A proline on a strand of the ribosome maturation factor RimM, from Propionibacteriaceae, lay among several leucines at the site covered by this 72-residue helical minibinder. All structures and effects on binding described here were computed, with each outcome judged from a model's assessment of the interface rather than from an experiment.

Target sequence: MSIVRHGLATDPSTERPTIEVGRSVFVTPGGMMSSTVEVLVAVVGRAHGVRGDVTLTIRTDEPERRFVPGQQVRTSTGRVLEIAAARNVSGRWQVHFVSVDDRTEAQTLTGVELFANVPADESPEGDEEYYDRQLIGLRVLRADGSLGGVVSEVIHGAAQDLLVVDVEGTPRLVPFVSALVPVINLTGGWLQLADVGGLLEEMTQ

Starting binder: QRERRRRLRRFMEEMVDFFLREAGISPQDFLPLFFYEDEEEFLEGLYEFYERNIKDPEHRREFERMWNEYMR

This is the structural model for those sequences.
């Protein structure tokens, strides 16, 4: 018998949120590559009715974009489902999956997490909106272009969000407003701070 | 709801510009305004911050104009 502890005790990915990030790379004519990431979009709720419909507990800020007929989702158990129909009834999302056609089958899905593959470079539909995953990992450049740190976390507030910037192991908070963060270059993997005093300098002497 | 959050975000963007460029208030001083998790608490905190920190009558009139525009 072999006891294998592949990353169970030391793998930091097993301690992250249940959102899984997968990458698929496609080679198009001309050699361009594109990739996708896998994002958690819902948790399946209770069966609804007798024809296999289920409710969803939403885990995305854009359910109308994610829950459309033809959309494929992967369950946390590895099964791939296709949405045949989806509707929002008074704030409650209901979906019918292809080949899930009775209540007994629908009940087997209660509690599973649903993941959708989206383009890695996808942005929200709103101007100057970003997903957390687009910002986490960006290099934070000072106004003079020097590296100040790396975005490690986004804290969501009522008015605006805060970036948590890791400055050599010390977290610093930067309000995510254009007056303080005038430049964001997602393709280059960086953002640049405004030339205002004290944004990241509490630890530098 | 998305439109409400965008309107609040634009208001806060304008307010930060005002604090920095016109009122001369540093980021360290207004940073606590970003910790409110609720819009009503944020607005109350913002108004209290304004009352304590902006003394110049011209700056107070400009704040009140932006505030009234948002609250309308």
């Amino acid at each position: 018998m072999s006891i294998v502890r592949h990353g169970l005790a030391t793998d930091p990915s097993t301690e992250r949120p249940t959102i899984e990030v997968g990458r698929s790379v496609f080679v198009t004519p001309g050699g361009m590559m594109s990739s996708t990431v896998e994002v958690l979009v819902a948790v399946v709720g209770r069966a609804h009715g007798v024809r296999g419909d289920v409710t969803l507990t939403i885990r995305t800020d854009e359910p109308e974009r994610r829950f459309v007929p033809g959309q494929q989702v992967r369950t946390s158990t590895g099964r791939v489902l296709e949405i045949a129909a989806a509707r929002n009834v008074s704030g409650r999302w209901q979906v019918h999956f292809v080949s899930v056609d009775d209540r007994t089958e629908a009940q087997t899905l209660t509690g599973v997490e649903l993941f959708a593959n989206v383009p890695a470079d996808e942005s929200p539909e709103g101007d100057e909106e970003y997903y957390d995953r687009q910002l986490i990992g960006l290099r934070v450049l000072r106004a003079d272009g020097s590296l100040g740190g790396v975005v490690s976390e986004v804290i969501h507030g009522a008015a605006q969000d805060l970036l948590v910037v890791d400055v050599e192991g010390t977290p610093r908070l930067v309000p995510f407003v254009s007056a303080l963060v005038p430049v964001i270059n997602l393709t280059g993997g960086w953002l640049q701070l405004a030339d205002v005093g004290g944004l990241l300098e509490e630890m530098t002497q | 709801q998305r439109e409400r959050r965008r309107r609040l975000r634009r208001f806060m963007e304008e307010m930060v510009d005002f604090f920095l460029r016109e009122a001369g208030i540093s980021p360290q001083d207004f940073l606590p305004l970003f910790f409110y998790e609720d819009e009503e608490e944020f607005l109350e905190g913002l108004y209290e911050f304004y009352e304590r920190n902006i003394k110049d009558p011209e700056h107070r009139r400009e704040f009140e104009r932006m505030w009234n525009e948002y609250m309308r």

That proline, Pro175, initially met Leu31 and Phe34 from the binder's second helix. The first helix ran past target Val177, Ser178 and Leu180 and formed salt bridges to target Glu129, while Phe42 in the third helix rested on target Ala159. Each design was made from the best one so far, called the parent.

## Design 1: Pro27Asn/Glu37Asn

Pro27Asn/Glu37Asn was expected to reduce affinity and was not kept. In the binder's second helix, Pro27 had rested against target Leu199, whereas Asn27 hydrogen-bonded to the backbone of target Gly198, which lost its contact with binder Gln28. Loop position 37 only grazed target Ala158 before and after. Trading nonpolar packing for a polar contact may have been unfavorable, but neither edit was tested alone.

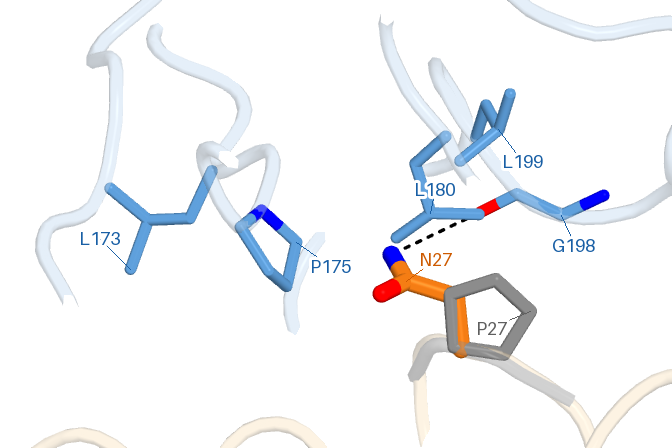
Pro27Asn, with the old side chain in gray, the new one in orange, and target residues including Gly198 and Leu199 in blue. In every panel, a dashed line is a polar contact in that particular model; the discussion ignores those that don't recur across predictions.

## Design 2: Tyr36Trp

Lower affinity was predicted for Tyr36Trp, so the parent stayed. The tyrosine, in a binder loop, had only brushed target Gly157 and Ala158. The tryptophan variant could not be placed reliably, and those faint contacts did not explain the loss.

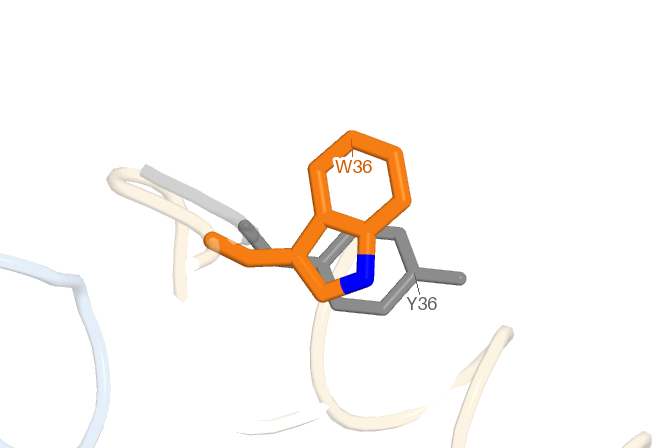
Tyr36Trp, with the variant laid onto the parent's pose.

## Design 3: Glu37Lys

Glu37Lys was expected to enhance affinity, and this design became the parent. Where the glutamate had hardly reached target Ala158, Lys37 hydrogen-bonded to the backbone of target His156. Binder Arg9 also gained a hydrogen bond to the backbone of target Leu8, and binder Pro27 met target Leu180, although binder Arg2 lost its salt bridge to Glu129. Lysine's long side chain can donate hydrogen bonds to backbone carbonyls, which may have helped anchor the loop.

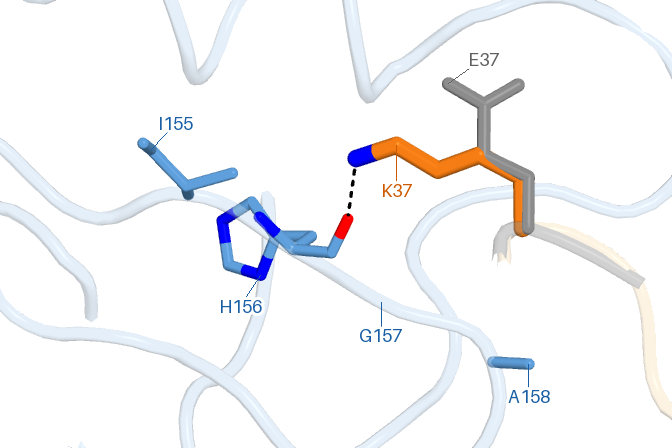
Glu37Lys beside target Ile155, His156, Gly157 and Ala158.

## Design 4: Glu13Asp/Val16Ala

A further gain in affinity was predicted for Glu13Asp/Val16Ala, and both edits were carried forward with Lys37. Each shortened a side chain in the first helix. Asp13 kept the hydrogen bonds to the side chain and backbone of target Ser178 but gave up the glutamate's contacts with target Gly7 and Val177. Ala16 still lay against Val177, and binder Leu20 exchanged target Leu180 for Val196. Smaller residues may have let the helix settle better, though their separate contributions were unknown.

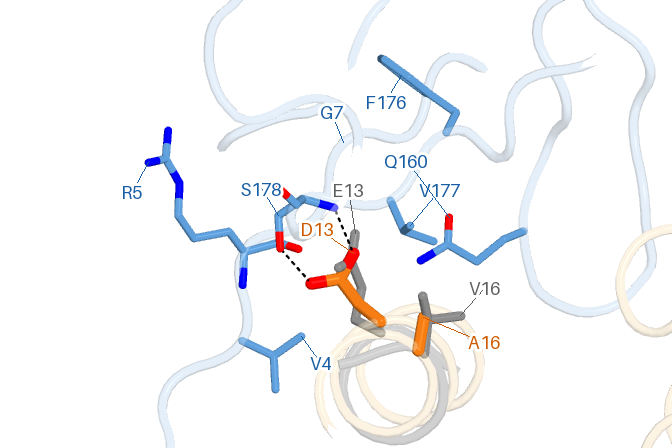
Glu13Asp/Val16Ala near target Gly7, Val177 and Ser178.

## Design 5: Arg5Glu/Asp17Glu

Together, Arg5Glu/Asp17Glu were expected to reduce affinity, and the pair was dropped. Binder Arg5, in the first helix, had made only glancing contact with target Thr10. Its replacement put a negative charge near target Asp11, a plausible source of repulsion. Binder position 17 lay against target Ala179 with either acid.

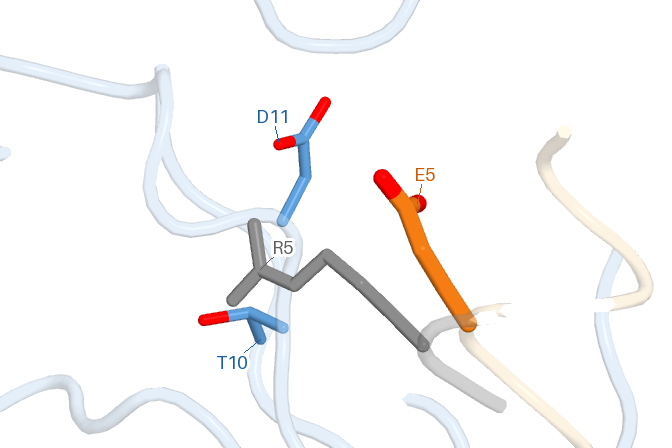
The binder's Arg5Glu edit near target Thr10 and Asp11.

## Design 6: Asp17Glu

On its own, Asp17Glu left predicted affinity essentially unchanged and was not adopted. The longer acid preserved both the charge and the contact with target Ala179. This pointed to Arg5Glu as the likely cause of the previous loss.

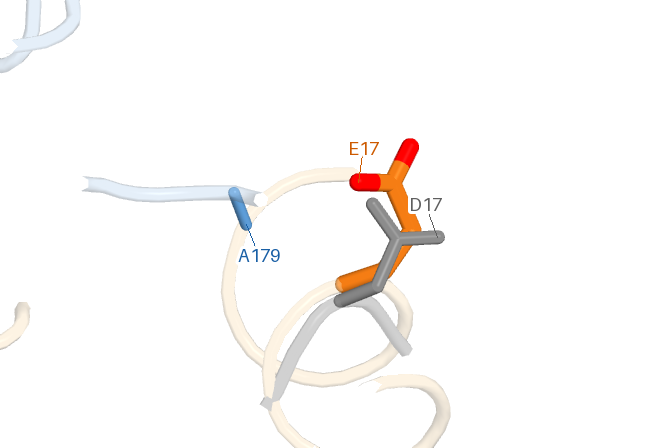
Asp17Glu next to target Ala179.

## Design 7: Phe34Val

Phe34Val was expected to reduce affinity sharply. From the second helix, the parent's phenylalanine spanned target Gln160, Leu162, Pro175 and Val177, but valine reached only Gln160 and Leu162. Other contacts rearranged, including a new salt bridge from binder Arg9 to target Asp161, without making up the difference. The broad ring seemed to cover this largely nonpolar surface as a short, branched side chain could not, and Phe34 stayed.

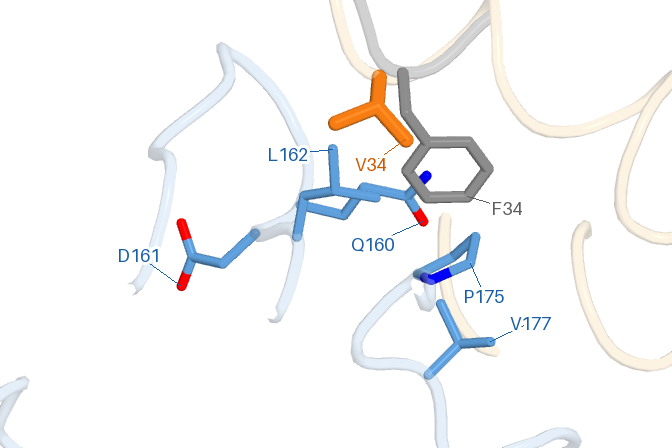
Phe34Val among target Gln160, Leu162, Pro175 and Val177.

## Design 8: Asp38Val

No appreciable change in affinity was expected from Asp38Val, and the parent was retained. Either residue at this loop position merely skimmed target Ala158. Binder Arg5 gained a hydrogen bond to the backbone of target Gly157 and a salt bridge to target Asp161, so added polar contacts did not necessarily improve the prediction.

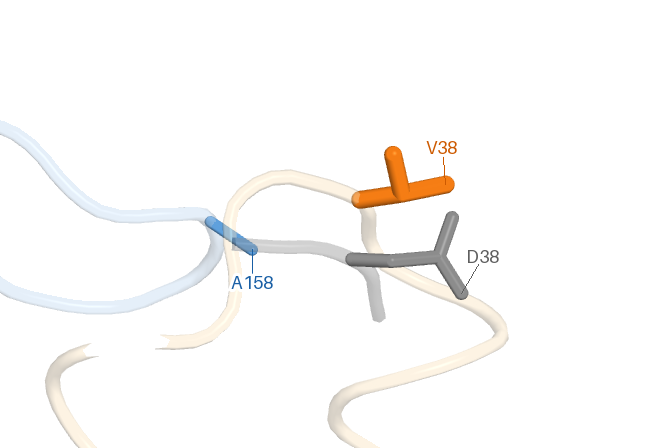
Asp38Val beside target Ala158.

## Design 9: Arg2Leu/Leu20Asp

Arg2Leu/Leu20Asp brought a large drop in predicted affinity and was discarded. In the parent's first helix, Arg2 hydrogen-bonded to the backbone of target Asp61, and Leu20 nestled against target Ala179 and Val196. The variant had no dependable placement. Burying a carboxylate against those nonpolar residues would probably be costly, though this design could not separate the two edits.

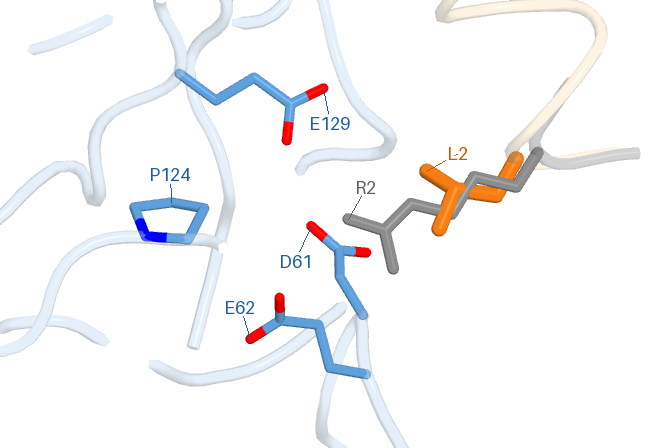
Arg2Leu with target Asp61, Glu62, Pro124 and Glu129.

## Design 10: Asp13Arg

With Asp13Arg, affinity was expected to fall steeply, so the aspartate stayed. It had hydrogen-bonded to both the side chain and backbone of target Ser178, while the arginine variant's position on the target was uncertain. Since glutamate and aspartate had each made these bonds, the site appeared to favor an acidic acceptor over a bulky, positively charged donor.

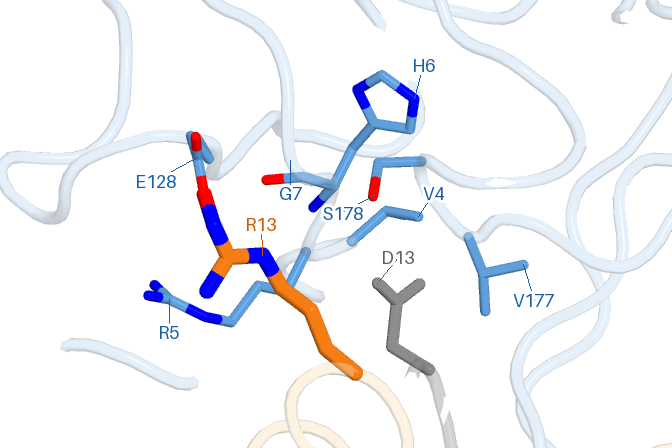
Asp13Arg near target His6, Gly7, Val177 and Ser178.

## Design 11: Leu20Lys

Leu20Lys was expected to reduce affinity greatly and was rejected. It put a charge where leucine had met target Ala179 and Val196, and no trustworthy model of the complex resulted. Alongside the design containing Leu20Asp, this suggested that the nonpolar patch accepted neither sign of charge well.

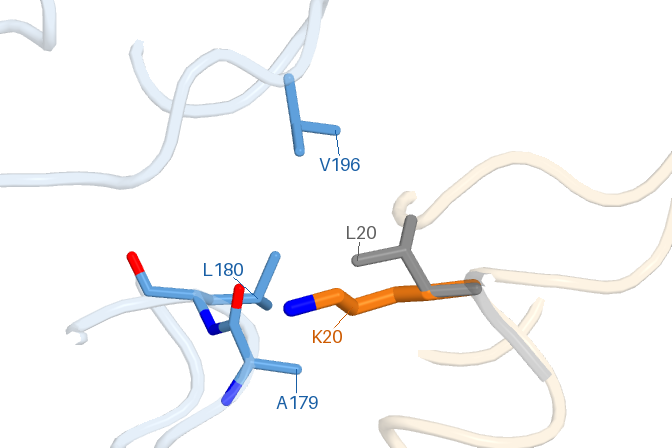
Leu20Lys laid onto the parent's pose, with target Ala179, Leu180 and Val196.

## Design 12: Tyr36Trp/Phe42Leu

Much weaker binding was predicted for Tyr36Trp/Phe42Leu, and neither edit was kept. In this parent, the backbone of binder Tyr36 hydrogen-bonded to that of target Ala158, a residue that Trp36 scarcely touched. Leu42 failed to maintain the phenylalanine's contact with target Ala159. The binder shifted, separating its Met12 from target Gln160 and its Leu31 from target Leu173. Either edit could have contributed, particularly as Tyr36Trp had already fared poorly in the starting binder.

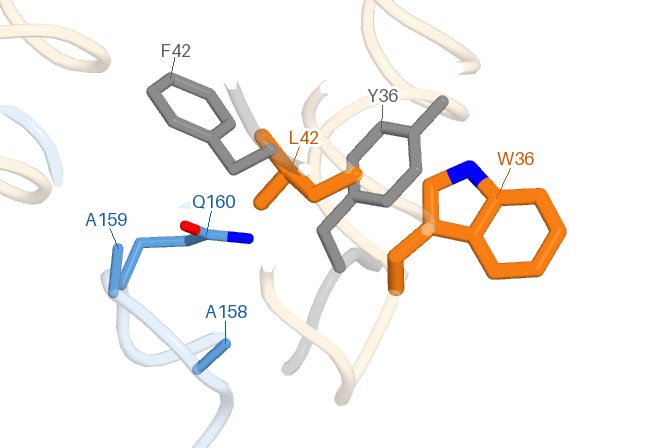
Tyr36Trp/Phe42Leu around target Ala158, Ala159 and Gln160.

## Design 13: Phe30Trp

Phe30Trp was expected to leave affinity about where it was, and the parent remained. The larger ring in the second helix kept the contact with target Leu180 and also reached target Pro175. There appeared to be room for either aromatic residue, with no clear reward for the extra surface.

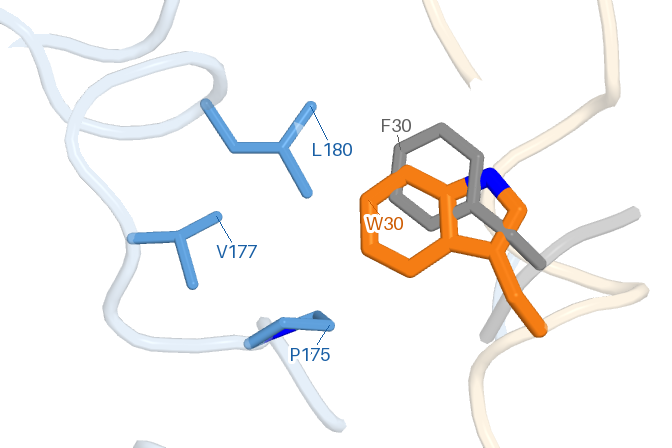
Phe30Trp beside target Pro175, Val177 and Leu180.

## Design 14: Arg2Lys/Phe34Tyr

Arg2Lys/Phe34Tyr was expected to reduce affinity severely and was set aside. The parent's Arg2 had bonded to the backbone of target Asp61, and its Phe34 had covered the patch around target Leu162 and Pro175. The variant could not be positioned with confidence. Tyrosine's hydroxyl may have been crowded or left without a partner in that patch, but the edit was not tested alone.

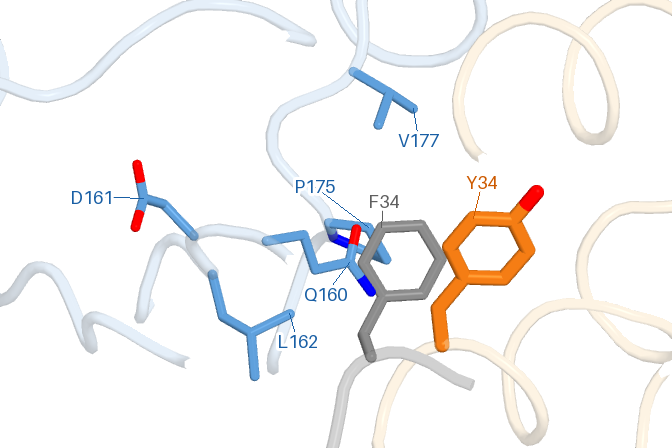
Phe34Tyr among target Gln160, Asp161, Leu162, Pro175 and Val177.

## Design 15: Phe42Ile

For Phe42Ile, the prediction was a large loss of affinity, so phenylalanine was retained. Its ring had lain against target Ala159, which isoleucine hardly reached. As in the design containing Phe42Leu, the binder shifted and its Met12 and Leu31 parted from target Gln160 and Leu173, respectively. Binder Ala16 also left target Val177. The ring's reach and shape apparently helped set the orientation of the whole binder.

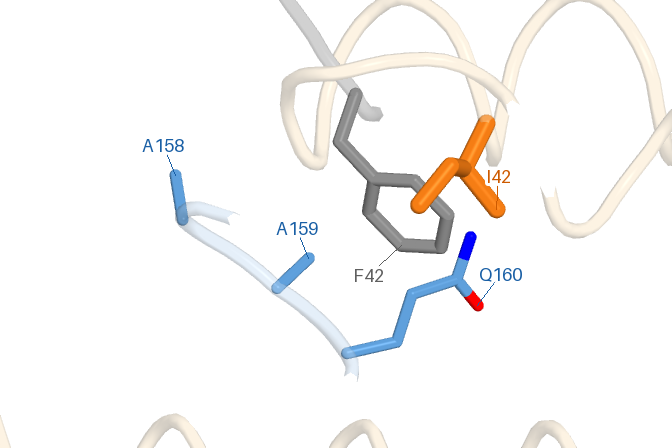
Phe42Ile near target Ala158, Ala159 and Gln160.

## Design 16: Arg2Met

Predicted affinity held roughly steady with Arg2Met, which was not adopted. Methionine leaned against target Asp61 in place of arginine's hydrogen bond to that residue's backbone. The bond therefore seemed dispensable, making Leu20Asp and Phe34Tyr the likelier causes of the losses when each was paired with an edit at binder position 2.

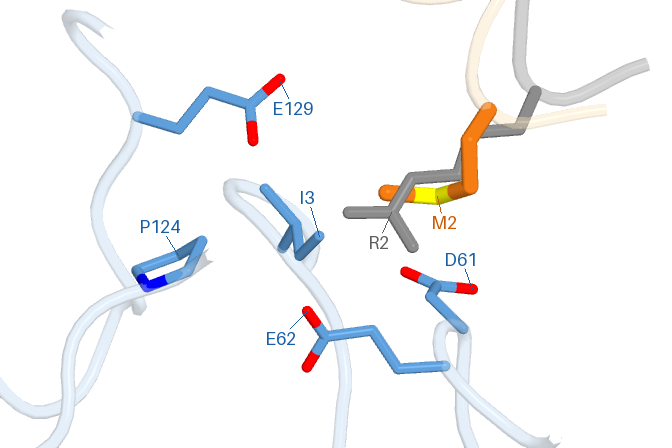
Arg2Met with target Asp61, Glu62, Pro124 and Glu129.

## The resulting binder

Design 4 was the best overall, carrying Glu13Asp/Val16Ala/Glu37Lys. Its interface was modelled with confidence, and it was expected to bind far more strongly than the starting binder.

Final sequence: QRERRRRLRRFMDEMADFFLREAGISPQDFLPLFFYKDEEEFLEGLYEFYERNIKDPEHRREFERMWNEYMR

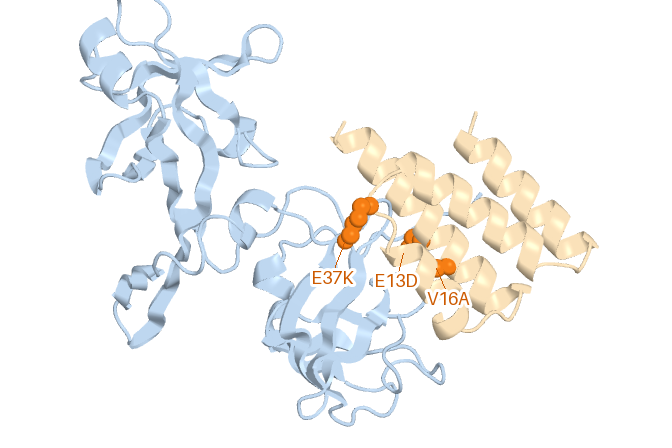
The final complex, with the target in pale blue, the binder in pale orange and the Glu13Asp/Val16Ala/Glu37Lys side chains as orange spheres.

The predictions favored a nonpolar binder face built around Phe34 on target Leu162, Pro175 and Val177, Phe42 on target Ala159, and Leu20 on target Ala179 and Val196. Binder Pro27, Leu31 and Phe35 extended this face, though the last two were never varied, and position 30 accepted phenylalanine or tryptophan. The preferred polar residues were an acid at binder position 13 for target Ser178 and a lysine at 37 for the backbone of target His156. Along the first helix, the shorter Asp13 and Ala16 were favored as a pair, while binder positions 2, 17 and 38 each tolerated the single edit tried there.

On the binder, the predictions argued against a charge at 20, arginine at 13, smaller aliphatic residues at 34 or 42, and tryptophan at 36. Less directly, they also disfavored tyrosine at 34 and an acid at 5, close to target Asp11.